Engineer: The target is the stress-response A/B barrel domain-containing protein from Dissophora globulifera.

Target sequence: MTIAHVVLLKVKPSVSEEKAQEILKALADLREKLPKGVMQSVHLGTNFADHNQGFTHSFTMTFKTKEDLEFYNVSEVHQDVAKNLVFPNIDDVLAVDYNVVDYSYPLI

Starting antibody Fv, numbered sequentially along each chain: VH: EVQLQQSGAELVKAGASVKLSCPASGLNVKYSELHWVKQRPEQGLEWIGRILPLEGSIKFDPKFQGKATITADTSSNTAYLQLSSLTSEDTAVYYCARAVSFSKMYWGQGTTLTVSS VL: DIQMTQSSSSFSVSLGDRVTITCKATEDVQFFLAWYQQKPGSAPRLLISGVKNLETGVPSRFSGSGSGKDYTLSITSLQTEDVATYYCQQLVGSTVTFGGGTKLEIK

Computed backbone of the complex, before any changes:
């Protein structure tokens, strides 16, 4: 019952790509700062899609349970990164949470 | 559905202590951020403090240091607020609330505490 | 700590009015601002989080705006059920603080 937490960030136009990458690195570093096993994985990068509605960057984190996601959301380490780095540098955020379904289909 | 089912009204003598309970359902208290808020009759909202049970982290408004104790029992899925040395100033409704995001809180129905002489 | 000030403790209003309630913070609260509605005998109800994000089930006549230290809750076309006390709240750093509340009363 893996949970995917997908977040799109609308980073302010005034923020350099160097600063944006610093923010993404701080989010990735949370996996090591949280108790072992809370965050299973993190992927992140710059959005290069044409139909992006102004969202410039994204990250995807996975969690084993809804409880792990809740703890991540309220944890002091996450709140510090959000307060000090993420929210000062963005115009908007969109989050999507879902239960991962893994399909395996034979090749035809 | 997430619910914070606070205990019923309490009538307690001045000088005593009381322990108010906030049983939770639809969430796991161990992994949650739980807050306590006081509201005196016809007054505004006063934040008391919060607990992060998994981290063992507790914070208080300075006005409640030494007055309030916040605990959680993960086996019973319940948060607690203990108030000591009760006075008439402690007569209020006490809310427990769950923080979900950085700025959201969802509230229990409140417990009315009346402190008698 | 961050203090939250709602300069008006009450407004006398008429049905159909546009009402604006202000909240000032002593420090920049960014996205960490919420608005609550409270009716007598009830717990506060979340209306708006993250400055501007309407909670599910809240009528679209409610809106939030602001940045830095200055924030507003607006109600367009006031309804009878909107008569209540409104609180702003910050959750930045290690503490939570509430504004003093603004009570709406029908003229």
């Amino acid at each position: 019952m893996t949970i995917a937490h997908v977040v799109l960030l609308k980073v302010k136009p005034s923020v350099s790509e160097e600063k944006a990458q610093e923010i993404l690195k701080a989010l990735a570093d949370l996996r090591e700062k949280l108790p072992k096993g809370v965050m299973q994985s993190v992927h992140l990068g710059t959005n290069f899609a044409d139909h992006n509605q102004g969202f410039t960057h994204s990250f995807t984190m996975t969690f084993k349970t809804k409880e792990d996601l809740e703890f991540y959301n309220v944890s002091e380490v996450h709140q510090d990164v959000a307060k000090n780095l993420v929210f000062p540098n963005i115009d908007d955020v969109l989050a999507v949470d879902y239960n991962v379904v893994d399909y395996s289909y034979p090749l035809i | 559905e997430v619910q914070l089912q606070q205990s019923g009204a309490e009538l307690v003598k001045a000088g005593a202590s009381v322990k108010l309970s906030c049983p939770a359902s639809g969430l796991n208290v161990k992994y949650s951020e739980l807050h306590w808020v006081k509201q005196r009759p016809e007054q505004g909202l006063e934040w008391i403090g919060r607990i992060l049970p998994l981290e063992g982290s507790i914070k208080f408004d300075p006005k409640f240091q030494g007055k309030a104790t916040i605990t959680a029992d993960t086996s019973s899925n319940t948060a607690y607020l203990q108030l000591s040395s009760l006075t008439s100033e402690d007569t209020a409704v006490y809310y427990c609330a769950r923080a979900v995001s950085f700025s959201k809180m969802y509230w229990g129905q409140g417990t009315t505490l009346t402190v008698s002489s | 700590d961050i203090q939250m000030t709602q300069s008006s403790s009450s407004f006398s209003v008429s049905l159909g009015d546009r009402v604006t309630i202000t909240c000032k913070a002593t420090e920049d609260v960014q996205f960490f601002l919420a608005w609550y509605q409270q009716k007598p005998g009830s717990a506060p109800r979340l209306l708006i989080s993250g400055v501007k994000n309407l909670e599910t089930g809240v009528p679209s006549r409610f809106s939030g705006s602001g940045s830095g230290k200055d924030y507003t809750l607006s109600i367009t076309s006031l309804q009878t059920e909107d008569v209540a006390t409104y609180y702003c709240q910050q959750l930045v750093g290690s503490t939570v603080t509430f504004g003093g509340g603004t009570k709406l009363e029908i003229k």

Analyst: Every structure and outcome here is a computer prediction, with no lab measurement behind it.

Engineer: Light Lys52, in CDR-L2, just grazes target Asp92. Briefly, what does Lys52Arg do to binding?

Analyst: No predicted effect. Arginine forms a salt bridge with Asp92, but apparently offers little over lysine, so the start remains the working design.

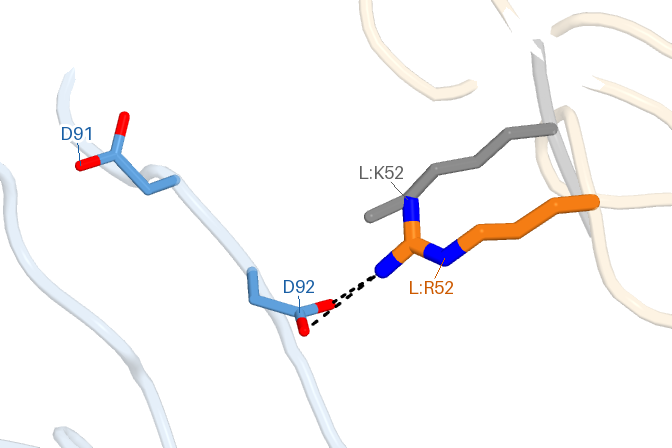
Light Lys52Arg near target Asp91 and Asp92, with the old side chain gray, the new one orange and target residues blue. These views use one predicted model apiece and draw its polar contacts as dashes; the discussion ignores those that don't recur across predictions.

Engineer: In CDR-L1, light Phe31 rests against target Phe87, Ile90 and Asp91; in CDR-L3, light Gly93 brushes target Lys83. Is Phe31Asn with Gly93Ala favourable or unfavourable?

Analyst: Strongly unfavourable in the prediction. The variant cannot be placed reliably, so its contacts are unknown. Losing hydrophobic cover or glycine's flexibility could be responsible.

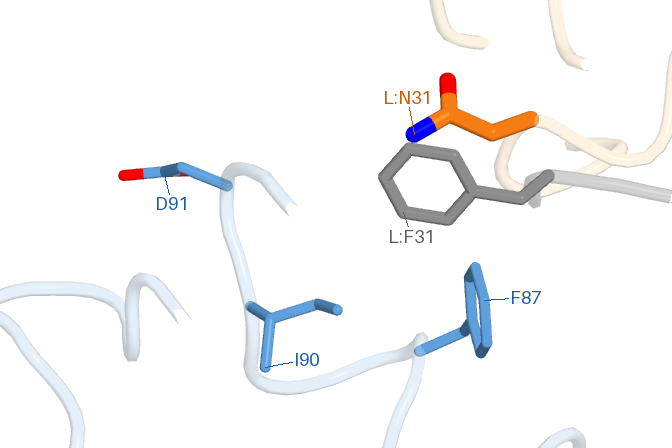
Light Phe31Asn with target Phe87, Ile90 and Asp91.

Engineer: In CDR-H2, heavy Leu54 and Glu55 both touch target Phe71, and Glu55 lies near the similarly charged target Glu76. Does Leu54Phe with Glu55Ser hurt or help?

Analyst: It hurts predicted binding badly. Phe54 keeps Phe71 and reaches target Pro35, but Ser55 makes no lasting contact, and heavy Ser32 loses its hydrogen bond to target Glu70. Either change might unsettle the fit.

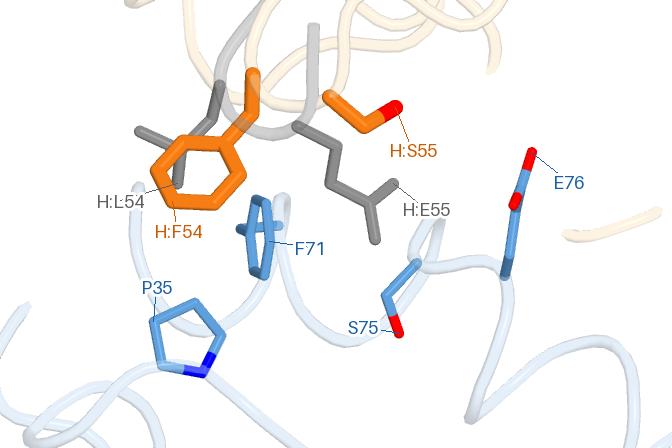
Heavy Leu54Phe and Glu55Ser with target Pro35, Phe71, Ser75 and Glu76.

Engineer: Would light Phe31Met, replacing the ring against target Phe87, Ile90 and Asp91, compromise the hold?

Analyst: Unlikely; the predicted hold stays about the same. Methionine retains only Phe87, suggesting that this hydrophobic contact is enough. The working design keeps phenylalanine.

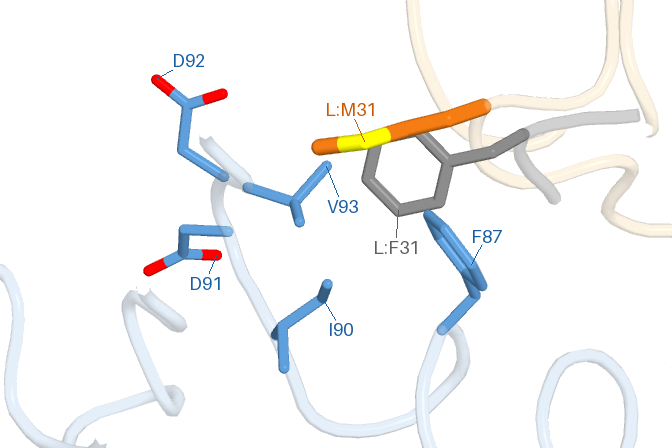
Light Phe31Met with target Phe87, Ile90, Asp91, Asp92 and Val93.

Engineer: Heavy Glu55Gln removes the charge from the residue touching target Phe71 near Glu76. What happens to binding?

Analyst: The prediction is that it suffers. Glutamine hydrogen-bonds to the Glu76 backbone, but heavy Phe102 loses target His78, Gln79 and Ala82. That distant loss may outweigh any relief from repulsion.

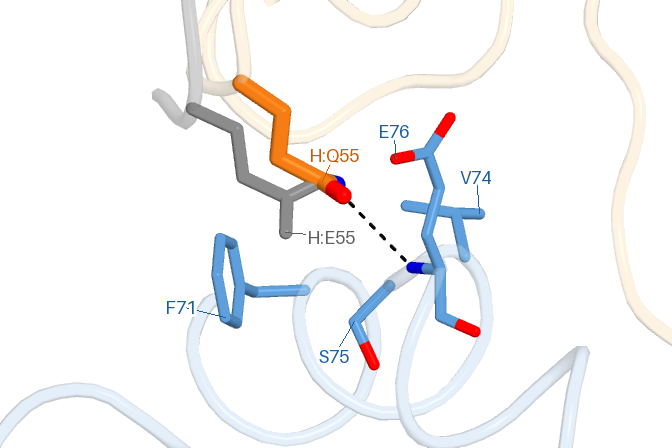
Heavy Glu55Gln with target Phe71, Val74, Ser75 and Glu76.

Engineer: Heavy Ile58, in CDR-H2, has no consistent contact with the target. Is Ile58Thr favourable?

Analyst: It looks neutral in the prediction. Threonine makes no consistent contact either, which probably explains it. Isoleucine stays.

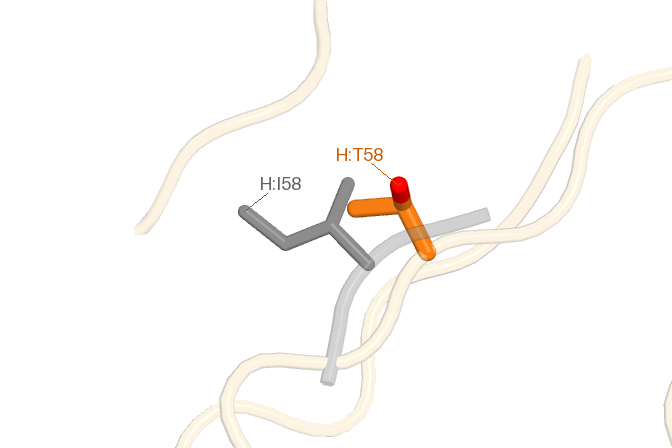
Heavy Ile58Thr, with no target residue close enough to draw.

Engineer: Heavy Glu33, in CDR-H1, lies against target Val74 and hydrogen-bonds to target Gln79. Does Glu33Leu hurt or help?

Analyst: It helps predicted binding, and this variant becomes the working design. Leucine keeps Val74 and gives up the hydrogen bond, while heavy Leu52 gains target Phe71. A hydrophobic side chain probably suits this greasy patch better than a carboxylate, which is costly to strip of water.

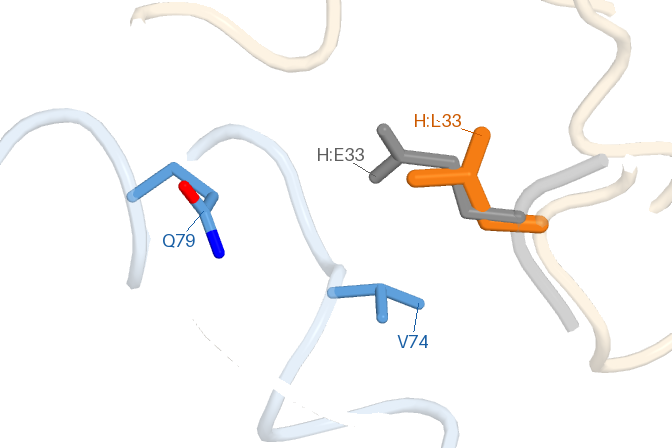
Heavy Glu33Leu with target Val74 and Gln79.

Engineer: Heavy Asn28, in CDR-H1, skims target Glu67. Heavy Phe102, in CDR-H3, nestles against target His78, Gln79, Ala82 and Phe87. Would Asn28Phe with Phe102Tyr compromise the hold?

Analyst: Yes, the hold is expected to weaken. Phe28 still only skims Glu67, and Tyr102 retains just Phe87. The added hydroxyl may fit poorly there, although neither change appears alone.

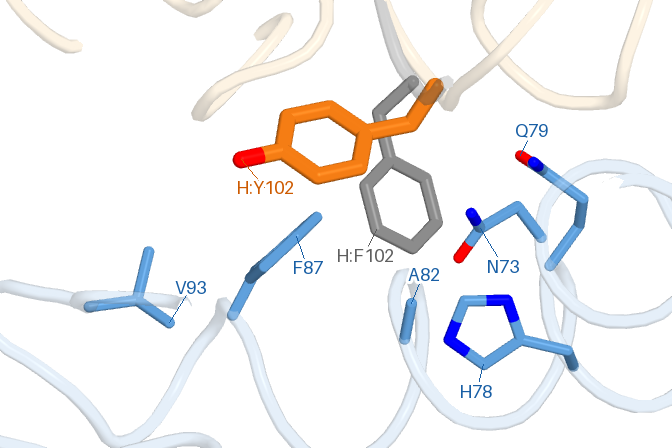
Heavy Phe102Tyr with target Asn73, His78, Gln79, Ala82, Phe87 and Val93.

Engineer: Heavy Leu33 touches target Val74, and heavy Ser101, in CDR-H3, grazes Val74 and Gln79. What do Leu33Ala and Ser101Ile do together?

Analyst: They impair predicted binding. Ala33 still touches Val74, but Ile101 finds no stable partner. Heavy Leu52 trades target Phe71 for Glu76, heavy Glu55 stops packing against Glu76, and light Gln30 loses its hydrogen bond to the target Lys83 backbone. Less bulk at 33 or more at 101 could shift the fit.

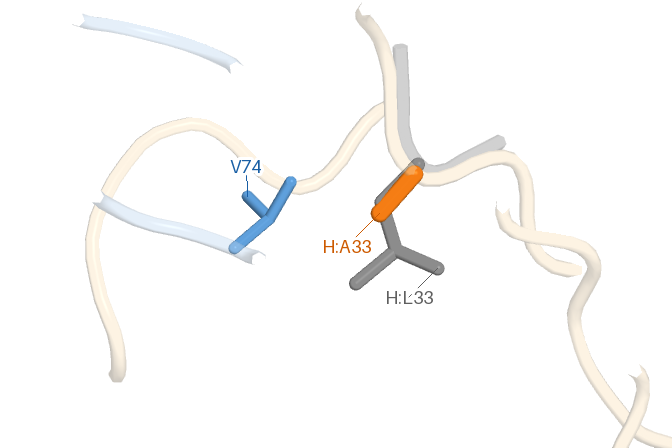
Heavy Leu33Ala with target Val74.

Engineer: Heavy Leu52, in CDR-H2, covers target Phe71 and Val74. Is Leu52Phe favourable or unfavourable?

Analyst: Neither, by the prediction. The ring keeps both and adds target Ser75, while heavy Glu55 loses Phe71. Those shifts may cancel, and leucine stays.

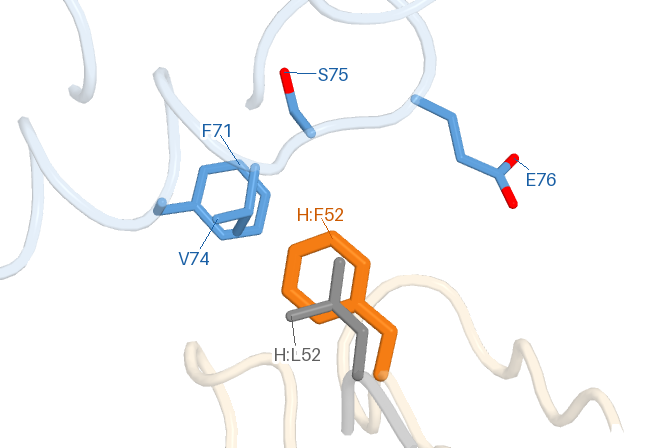
Heavy Leu52Phe with target Phe71, Val74, Ser75 and Glu76.

Engineer: Heavy Glu55 now touches target Phe71 and Glu76, hydrogen-bonding to the latter's backbone despite their like charges. Does Glu55Leu hurt or help?

Analyst: It is predicted to hurt. Leucine keeps only Phe71, and heavy Leu52 loses target Val74, although heavy Lys59 gains a salt bridge to Glu76 and heavy Asn28 settles against target Glu67. Since glutamine also fares worse, glutamate itself may help position this loop.

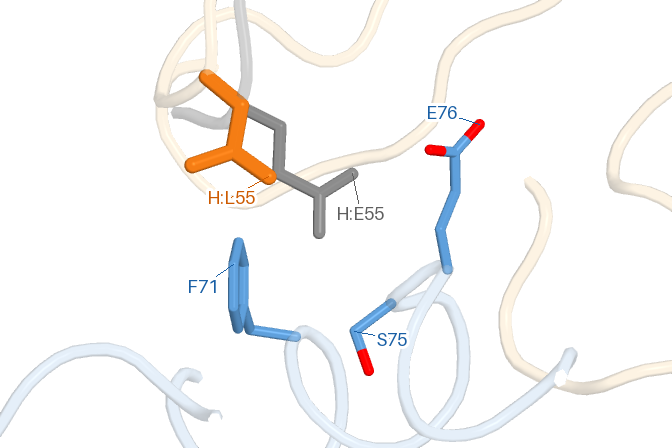
Heavy Glu55Leu with target Phe71, Ser75 and Glu76.

Engineer: Heavy Tyr31, in CDR-H1, leans on target Phe71, while light Ser94, in CDR-L3, has no regular partner. Would Tyr31Lys with Ser94Asn compromise the hold?

Analyst: Unlikely; the modelled hold tightens, making this the working design. Lys31 lies along target Glu67 and forms a salt bridge with Asp68. Asn94 hydrogen-bonds to the target Val74 backbone and touches Gln79. Heavy Asn28 also gains Glu67, and heavy Glu55 gains target Ser75. Both the charge pairing and the new hydrogen bond plausibly contribute, but their shares are unknown.

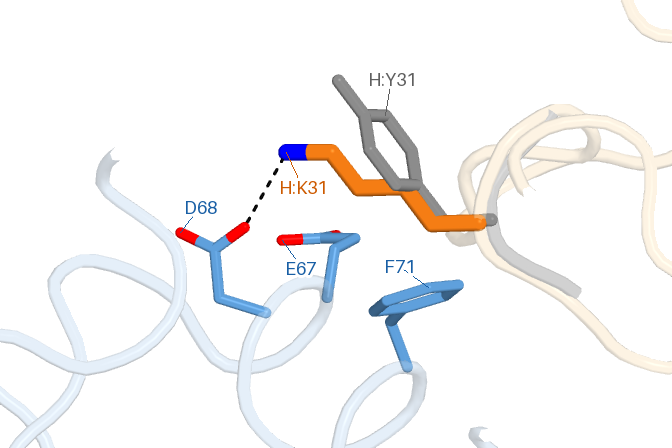
Heavy Tyr31Lys with target Glu67, Asp68 and Phe71.

Engineer: Heavy Ser101 brushes target Asn73, Val74 and Gln79, and light Val96, in CDR-L3, has no persistent target contact. What does Ser101Ile with Val96Gly do to binding?

Analyst: It weakens it in the prediction. Ile101 meets Asn73, Gly96 gains no contact, and heavy Phe102 loses target Ala82. Both variants containing Ile101 fare worse, hinting at crowding, but each carries a second change.

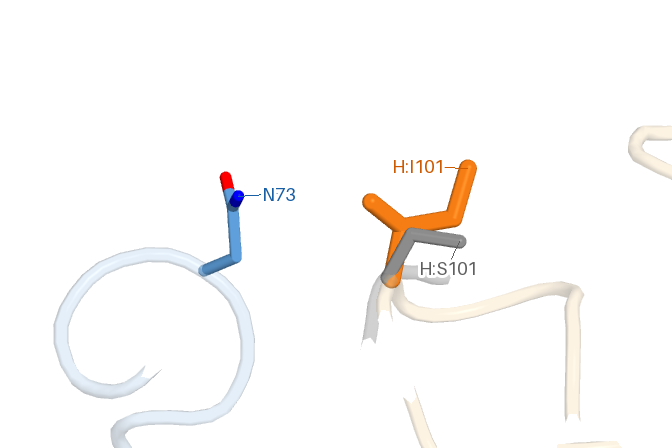
Heavy Ser101Ile with target Asn73.

Engineer: Light Phe31 currently touches target Phe87 and Ile90. Is Phe31Leu favourable?

Analyst: The computed effect is neutral. Like methionine, leucine keeps only Phe87, so an aromatic ring seems optional here. Phenylalanine remains.

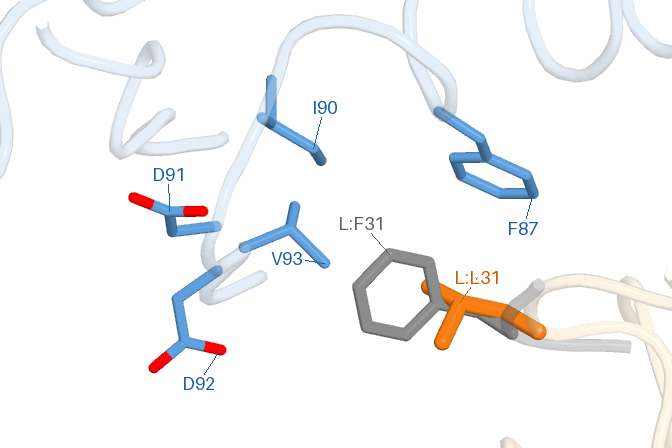
Light Phe31Leu with target Phe87, Ile90, Asp91, Asp92 and Val93.

Engineer: Light Phe32, in CDR-L1, sits against target Lys83 and Phe87, and light Gly93 grazes target Gln79. Does Phe32Trp with Gly93Asn hurt or help?

Analyst: Neither; predicted binding is about level, so the working design stands. Trp32 keeps both contacts, adds target Ala82 and Gln79, and hydrogen-bonds to the latter. Asn93 touches Lys83. However, heavy Phe102 loses target His78, Gln79 and Ala82, so the two rings may compete for one surface.

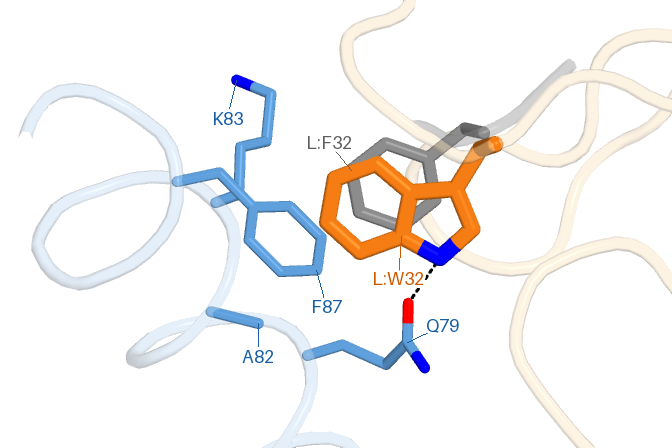
Light Phe32Trp with target Gln79, Ala82, Lys83 and Phe87.

Engineer: Heavy Lys31 touches target Glu67 and pairs with Asp68. Heavy Val100, in CDR-H3, skims target Glu70, Asn73 and Val74. Would Lys31Asn with Val100Lys compromise the hold?

Analyst: Yes, a looser hold is predicted. Asn31 only brushes target Glu67, Glu70, Phe71 and Val74, heavy Asn28 loses Glu67, and Lys100 skims the same residues as valine. The missing salt bridge is a plausible cause, though Lys100 may share responsibility.

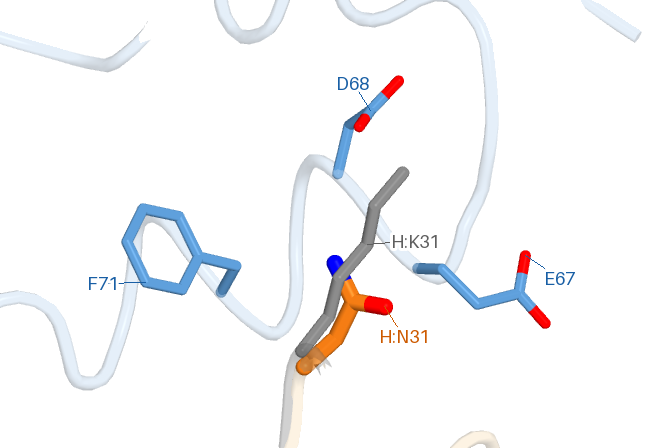
Heavy Lys31Asn with target Glu67, Asp68 and Phe71.

Engineer: Which design comes out best overall?

Analyst: The one carrying heavy Glu33Leu, heavy Tyr31Lys and light Ser94Asn. Its predicted binding is far better than the start's, and its interface is modelled with confidence.

Final sequence: VH: EVQLQQSGAELVKAGASVKLSCPASGLNVKKSLLHWVKQRPEQGLEWIGRILPLEGSIKFDPKFQGKATITADTSSNTAYLQLSSLTSEDTAVYYCARAVSFSKMYWGQGTTLTVSS VL: DIQMTQSSSSFSVSLGDRVTITCKATEDVQFFLAWYQQKPGSAPRLLISGVKNLETGVPSRFSGSGSGKDYTLSITSLQTEDVATYYCQQLVGNTVTFGGGTKLEIK

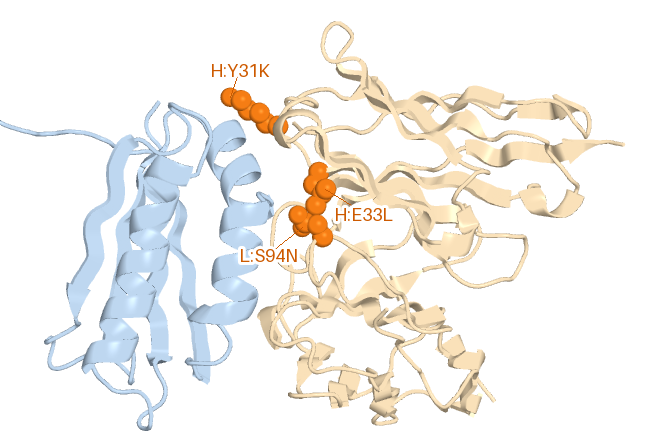
The final complex, with the target pale blue, the binder pale orange and side chains that differ from the start as orange spheres.

Engineer: What does this target want from a binder?

Analyst: The predictions favour hydrophobic cover on two largely helical patches. Heavy Leu33, Leu52 and Leu54 cover target Phe71 and Val74, with phenylalanine tolerated at 52. Heavy Phe102 and light Phe31 and Phe32 gather around target Phe87, with methionine or leucine tolerated at light 31.

Around these, the favoured design supplies positive partners for the target's acids: heavy Lys31 for Asp68, heavy Arg98 for Glu70, and light Lys52 for Asp92. Hydrogen bonds run from heavy Ser32 and Ser57 to target Glu70 and Glu76, and from light Gln30 and Asn94 to the backbone of target Lys83 and Val74.

The predictions argue against a carboxylate at heavy 33, and against replacing heavy Glu55 merely because it lies near another acid. On evidence from paired changes only, they also discourage asparagine at light 31, isoleucine at heavy 101 and tyrosine at heavy 102. New contacts tend to bring no gain when they cost heavy Phe102 its place against target His78, Gln79 and Ala82.